Side-chain swaps in a minibinder against KhpA

Target, the RNA-binding protein KhpA from Bacillota: MNEPVPSGARALLVLLLSNLVDHPDAVRVLEQERSGAVIFRVSVHPEDVGKVVGRGGRIVKAIRNLVRAAASQEGRRAMVEVGSP

Starting minibinder, 78 residues: PSKAEKRKMVKRIARRFYRKMKKVFPLFPPPVSKKFRRALRRSLFKIAADLVNMALDEDDELTDEDAEEALEEDEAEQ

This is the structural model for those sequences.
Amino acid sequence: MNEPVPSGARALLVLLLSNLVDHPDAVRVLEQERSGAVIFRVSVHPEDVGKVVGRGGRIVKAIRNLVRAAASQEGRRAMVEVGSP
Amino acid sequence: PSKAEKRKMVKRIARRFYRKMKKVFPLFPPPVSKKFRRALRRSLFKIAADLVNMALDEDDELTDEDAEEALEEDEAEQ
Repeated sequence: MNEPVPSGARALLVLLLSNLVDHPDAVRVLEQERSGAVIFRVSVHPEDVGKVVGRGGRIVKAIRNLVRAAASQEGRRAMVEVGSP
Repeated sequence: PSKAEKRKMVKRIARRFYRKMKKVFPLFPPPVSKKFRRALRRSLFKIAADLVNMALDEDDELTDEDAEEALEEDEAEQ
């Protein structure tokens, strides 16, 4: 697999998280390709996890839908995984 | 805060996020579609609504219909 040009979907996700959290310097987004899709592995400061997930997972659900739309704009299939640091 | 005041707060937050997110549009293959722009706004409205609910310690959840209505109101005001 060729190393891609920085994608709009990745940049959008990084920028969104940086404006959502209280600790933007702790935001990390790792890009990994699996089974024909790109997986964005997200970690944030522990104090910010609630803001990323939201009550009942509502914020992370909205983030996943948005990243799918952004990746689709680029002809790619994408997933978002929120993990521990 | 009243329902109207809460909706105004949600719109303000969502608009602020959208202004910032537009900065990455040049990284997408042109043209950035109208469908994508609307999907972005819809997601930002849902995020903003949940942030407001958490700040107010309320457990109201926007439905897809509610998010669509808020988006339509915002577009009409611009």

The site is a largely helical surface with a nonpolar middle. The binder's first helix lies against target L12, L15, L16 and L20, and its second against target I59, A62, L66, A69 and A70. The loop between them meets target Q73 and E74, while acidic binder residues at the other end face target R55 and R58.

All structures and binding effects here are computed rather than measured, and may be mistaken. Each variant is made from the baseline, the best design so far, and compared with it. Residues belong to the binder unless marked as the target's.

1. What do S33Y, D50F and M54H do together? Predicted affinity is far lower, so the starting design remains the baseline. Y33 touches target Q73 without the hydrogen bonds S33 makes. In the second helix, F50 rests on target G54 and I59 but gives up a hydrogen bond to the backbone of target R55 and a salt bridge to target R58, while H54 loses hold of target R55. The lost hydrogen bonds may matter, though no swap is isolated.

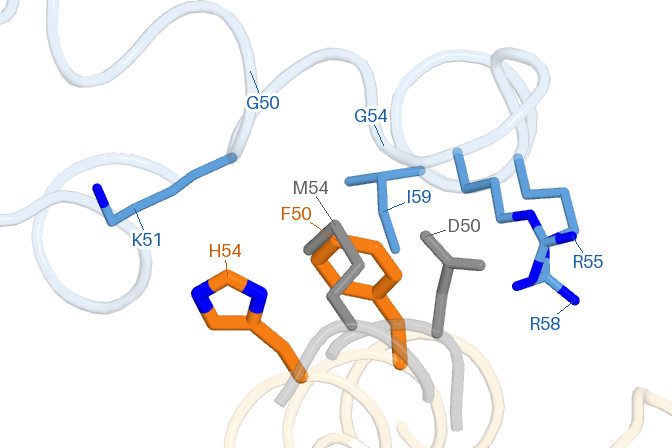
D50F and M54H, with old side chains gray, new ones orange, and target G50, K51, G54, R55, R58 and I59 blue. Each close-up shows one of several predicted models, with close polar atoms joined by dashes; some don't hold up in repeat predictions, and the text doesn't count them.

2. How does the binder fare with F17W, F28P and L40T? It is a much poorer predicted binder, with no reliable placement on the target. In the baseline, F17 in the first helix covers target L16, N19 and L20, loop residue F28 sits between target G8 and A70, and L40 in the second helix meets target L66. Disturbing these separate nonpolar patches at once probably removes too much support.

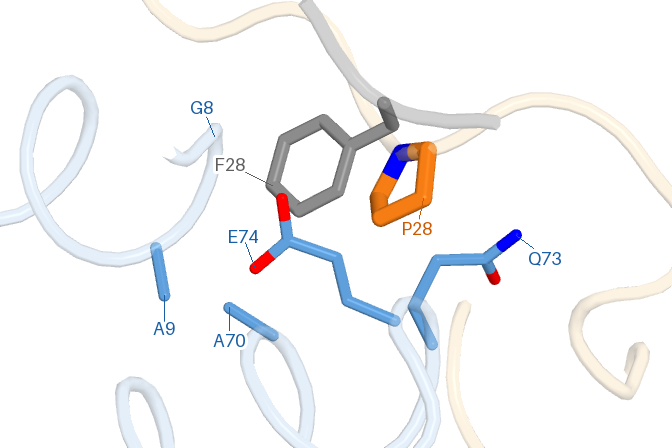
F28P laid onto the earlier design's pose, with target G8, A9, A70, Q73 and E74.

3. What follows from N53F, in the second helix? Predicted affinity is about the same, and the swap is not kept. The ring lies against target R55, which N53 only grazes, but the salt bridges from D57 to target R55 and from D59 to target R58 disappear. Gain and loss may cancel.

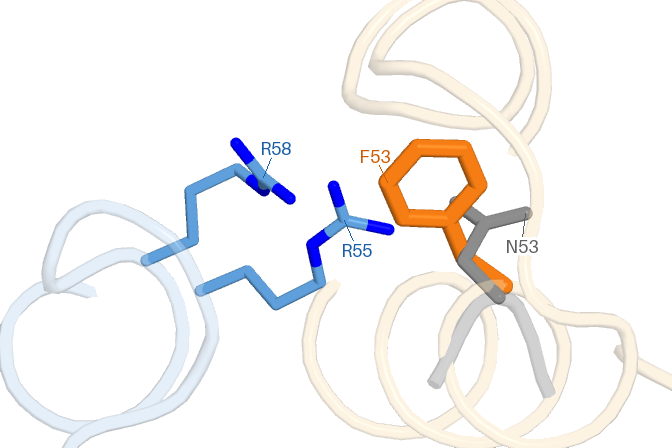
N53F beside target R55 and R58.

4. What happens with F36G, early in the second helix? The variant is a far poorer predicted binder. F36 covers target A69 and A70, whose small side chains leave room for a ring, whereas glycine makes no lasting contact. M21 also loses target L16, and V24 loses target L12. Glycine probably both empties the patch and loosens the helix.

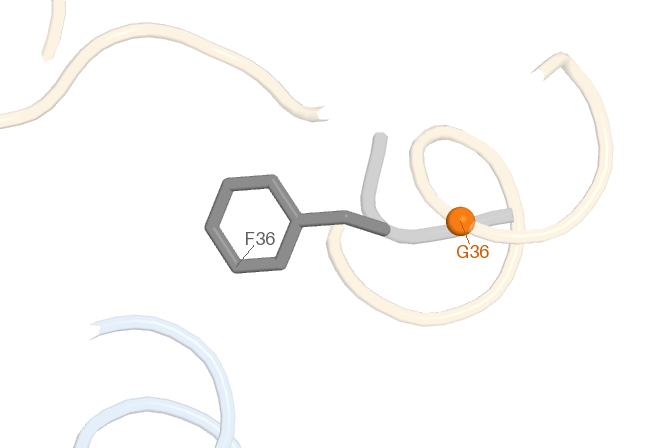
F36G, with the old binder laid onto the new pose and no target residue near enough to draw.

5. How does F28V in the loop compare? Predicted affinity is much lower. Phenylalanine spans target G8, A9, A70, Q73 and E74, while valine reaches only target G8 and Q73. The backbones of P29 and P31 also stop hydrogen bonding to target Q73, suggesting that the ring helps position the loop as well as filling the space between target helices.

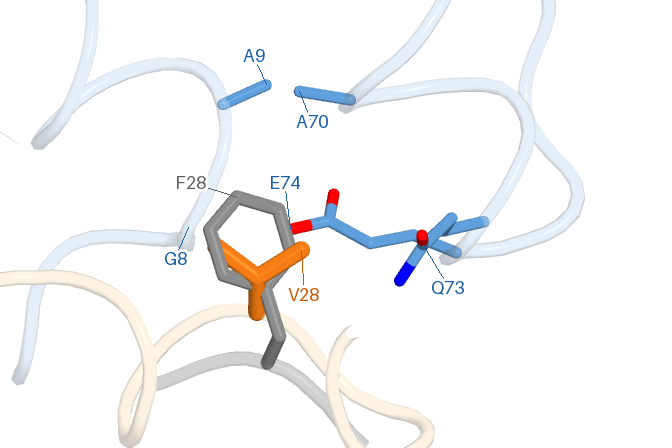
F28V among target G8, A9, A70, Q73 and E74.

6. What comes of combining V24S, F36L and I47L? The result is a much poorer predicted binder. V24 in the first helix fits against target A11, L12 and L15, but the small, polar serine only brushes target A11. L36 trades target A70 for target Q73, and L47 keeps target I59 and A62 but loses target L16. Each swap thins the nonpolar contact, so any could contribute.

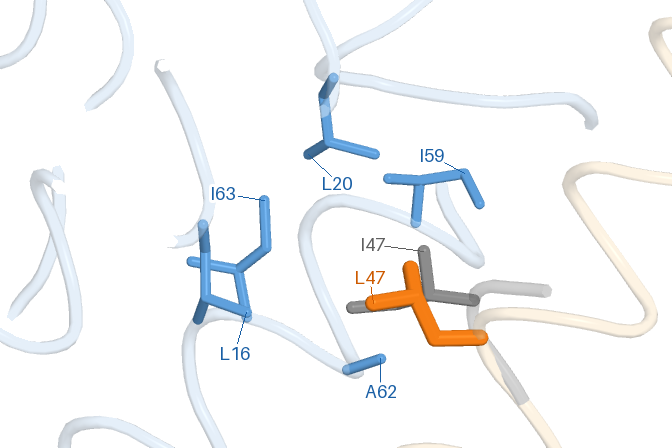
I47L with target L16, L20, I59, A62 and I63.

7. And P31V, F36S and E61G? Predicted affinity is far lower, and the binder shifts on the target. None of the new residues holds a contact. Gone are the backbone hydrogen bond from P31 to target Q73, the ring over target A69 and A70, and the salt bridge from E61, in the later loop, to target R58. Variant 4 suggests that losing F36 could explain much of this.

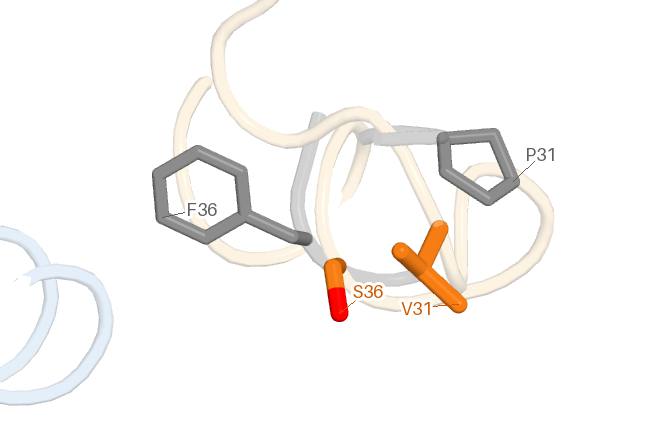
F36S and P31V, with the old binder laid onto the new pose and no target residue near enough to draw.

8. What does the loop swap P30E do? It gives a better predicted binder, which becomes the baseline. P30 has no stable contact, and E30 only skims target Q73. V32 now meets target Q73 and M54 meets target K51, while some contacts lapse, including the hydrogen bond from P29 to target Q73. Removing proline may let the loop settle differently, but the contacts do not clearly explain the gain.

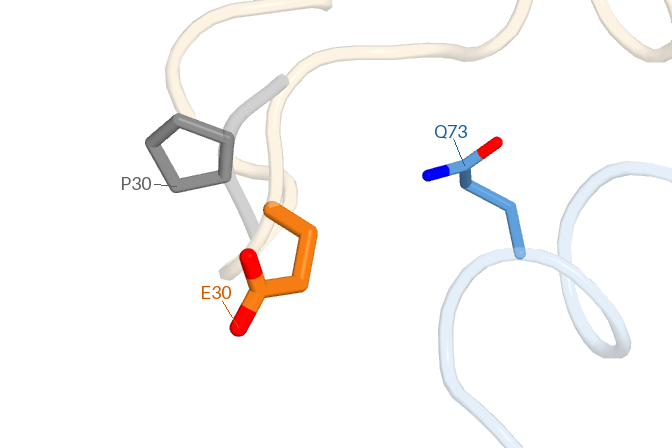
P30E near target Q73.

9. What is the effect of M21W in the first helix? Predicted affinity is much lower than for the new baseline. Tryptophan keeps methionine's contacts with target L12, L15 and L16 and adds target L66. However, hydrogen bonds from S33 to target Q73 and from S43 to the backbone of target A62 are lost. The rigid ring may wedge the surfaces apart where flexible methionine fits among the leucines.

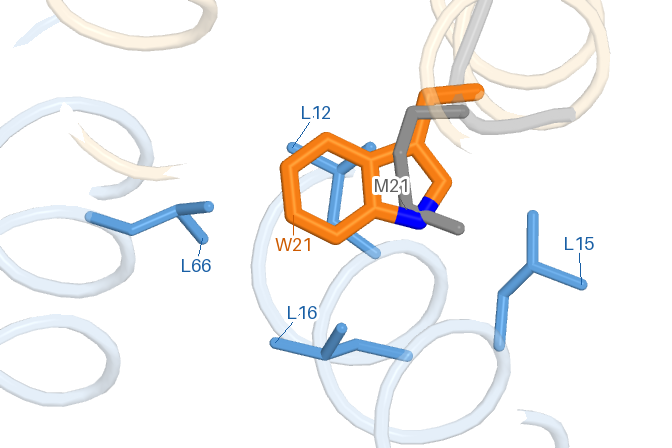
M21W with target L12, L15, L16 and L66.

10. How does the design respond to F28I? It becomes a far poorer predicted binder. The ring's contacts with target G8, A70, Q73 and E74 shrink to a faint touch on target G8 and Q73, and V32 leaves target Q73. Isoleucine is hydrophobic too, so the reach and flat shape of phenylalanine seem to be what count.

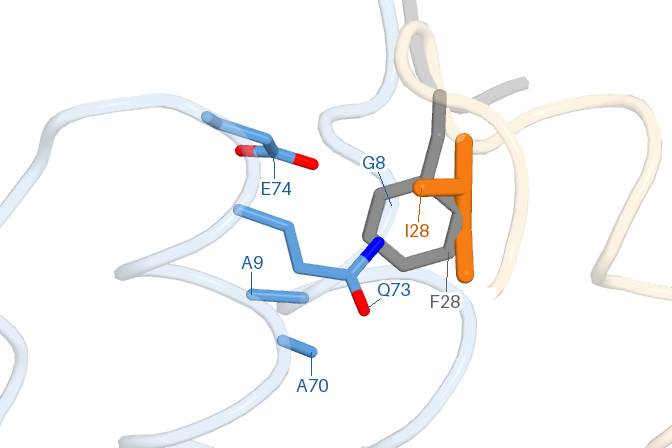
F28I among target G8, A9, A70, Q73 and E74.

11. Where do V24I, L51K and D60L lead? Predicted affinity is lower. I24 adds target L15 to valine's contacts with target A11 and L12, and L60 drops a marginal loop contact with target R55. In the second helix, leucine at position 51 nestles against target L20 and I59, which lysine scarcely reaches. A charge beside that nonpolar patch is a plausible cost, though it is not tested alone.

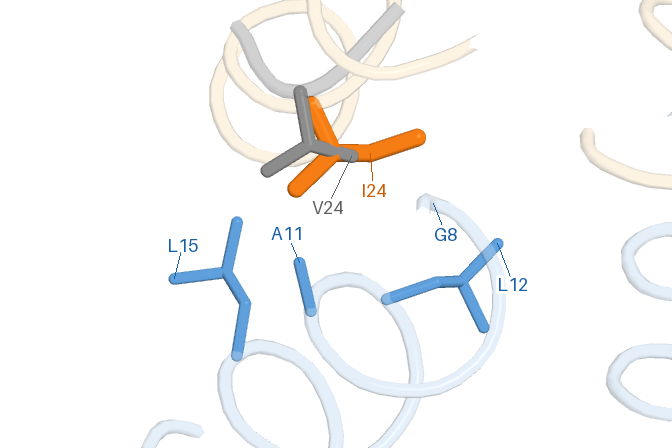
V24I beside target G8, A11, L12 and L15.

12. What about L27V, I47N and M54A? This is a much poorer predicted binder, and its position on the target is uncertain. In the baseline, L27 sits lightly at the rim, I47 lies among target L16, I59 and A62, and M54 leans on target K51 and R55. A polar amide in the hydrophobic setting of I47 is a likely problem, but the other swaps may share the blame.

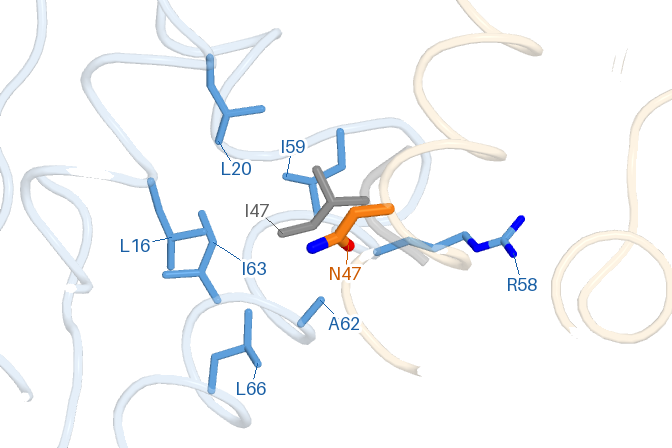
I47N with target L16, L20, R58, I59, A62, I63 and L66.

13. What does F28V do now that the loop carries E30? Predicted affinity is again far lower. Valine loses target A70 and only grazes target G8, Q73 and E74, and the backbone of S33 no longer bonds to target Q73. The preference for phenylalanine holds in both versions of the loop.

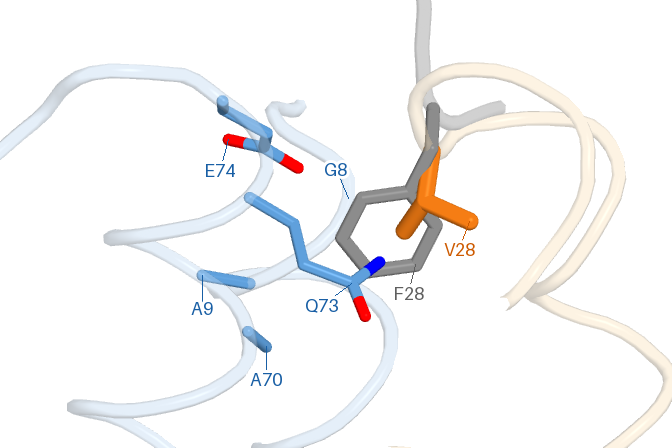
F28V with target G8, A9, A70, Q73 and E74.

14. How do P31T, N53Y and M54Y turn out? They make a far poorer predicted binder, for which no dependable complex emerges. The baseline has backbone hydrogen bonds from P31 to target Q73 and from N53 to target R55, with M54 against target K51 and R55. A looser loop or crowding by adjacent tyrosines could be responsible, but there are no reliable new contacts to judge by.

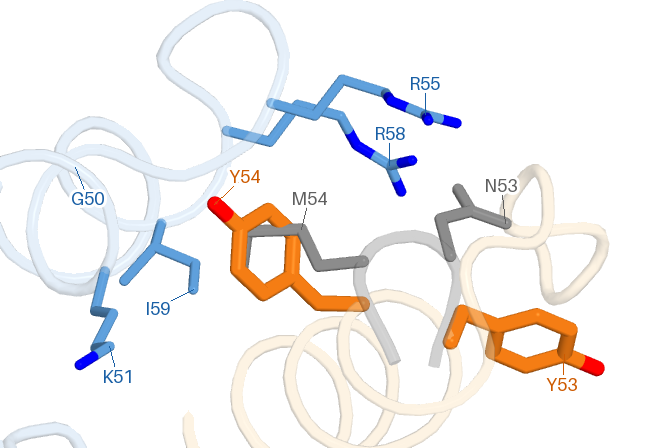
M54Y and N53Y near target G50, K51, R55, R58 and I59.

15. What does L27M bring at the end of the first helix? Predicted affinity is essentially unchanged, and the baseline keeps L27. Methionine firms up leucine's light contacts with target P6 and A11, while M54 loses target K51. Extra contact at this rim appears to be worth little.

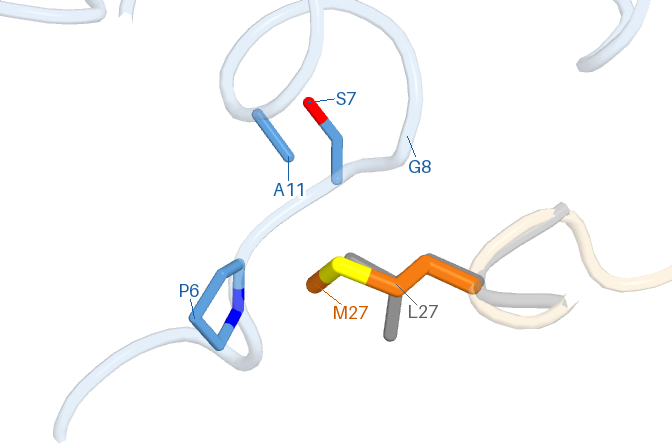
L27M beside target P6, S7, G8 and A11.

16. What results from S43A, D50N and L62M? Predicted affinity is higher, and all three join E30 in the baseline. A43 gives up serine's hydrogen bond but stays against target A62 and L66, a nonpolar spot that should suit a small, helix-favoring residue. N50 loses the salt bridge to target R58, keeps the hydrogen bond to the backbone of target R55, and lies against target G54, R55 and I59. In the later loop, M62 only brushes target R58, while E61 gains salt bridges to target R55 and R58. The credit cannot be assigned to any single swap.

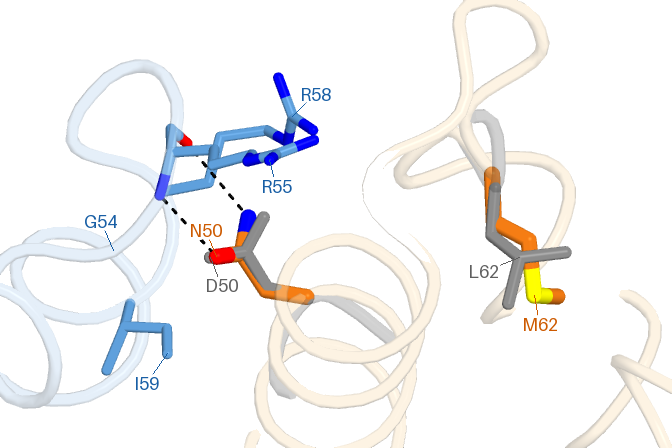
D50N and L62M with target G54, R55, R58 and I59.

17. How does I47L fare on its own? The variant is a much poorer predicted binder and is not kept. Leucine retains isoleucine's contacts with target L16, I59 and A62 and adds target L20, but F17 loses target L20 and V24 loses target L15. The different branching may nudge the first helix aside, although the contacts hardly explain so large a drop.

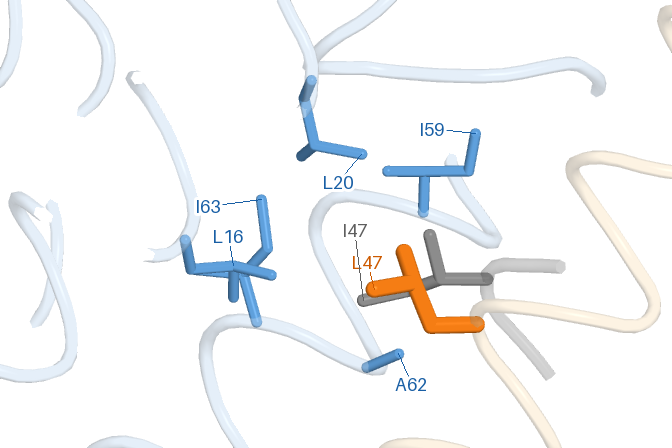
I47L among target L16, L20, I59, A62 and I63.

The best design is variant 16, carrying P30E, S43A, D50N and L62M. It is a far better predicted binder than the start, and its interface is modelled with confidence.

Its sequence: PSKAEKRKMVKRIARRFYRKMKKVFPLFPEPVSKKFRRALRRALFKIAANLVNMALDEDDEMTDEDAEEALEEDEAEQ

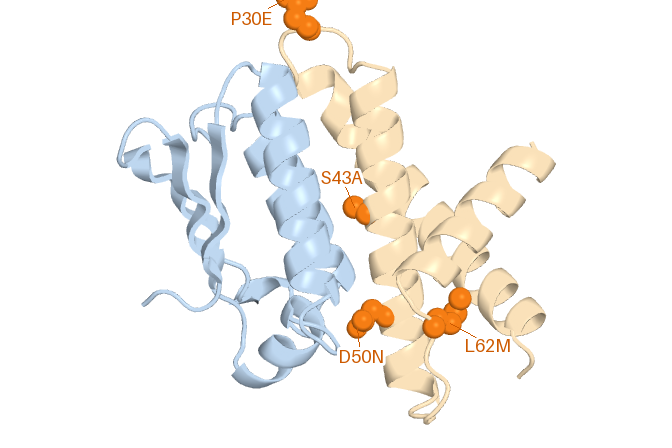
The whole final complex, with the target pale blue, the binder pale orange and the side chains that differ from the start as orange spheres.

Against KhpA, the predictions favor a closely fitted hydrophobic face. Single swaps give the clearest evidence: phenylalanine at 28 between target G8 and A70, a substantial side chain such as phenylalanine at 36 over target A69 and A70, flexible methionine at 21 among the target's leucines, and isoleucine at 47 against target L16, I59 and A62. The nonpolar F17, V24, L40 and L51 complete this face, though they are changed only in combinations.

Around that face, the predictions favor glutamate over proline at 30, hydrogen bonds from P31 and S33 to target Q73, and acidic residues at 57, 61 and 64 facing target R55 and R58. Small A43 and neutral, hydrogen-bonding N50 are favored as a set with M62. The predictions argue against shrinking F28 or F36, putting a bulky ring at 21, changing the branching at 47 and, less certainly, placing polar or charged side chains at 24, 47 or 51.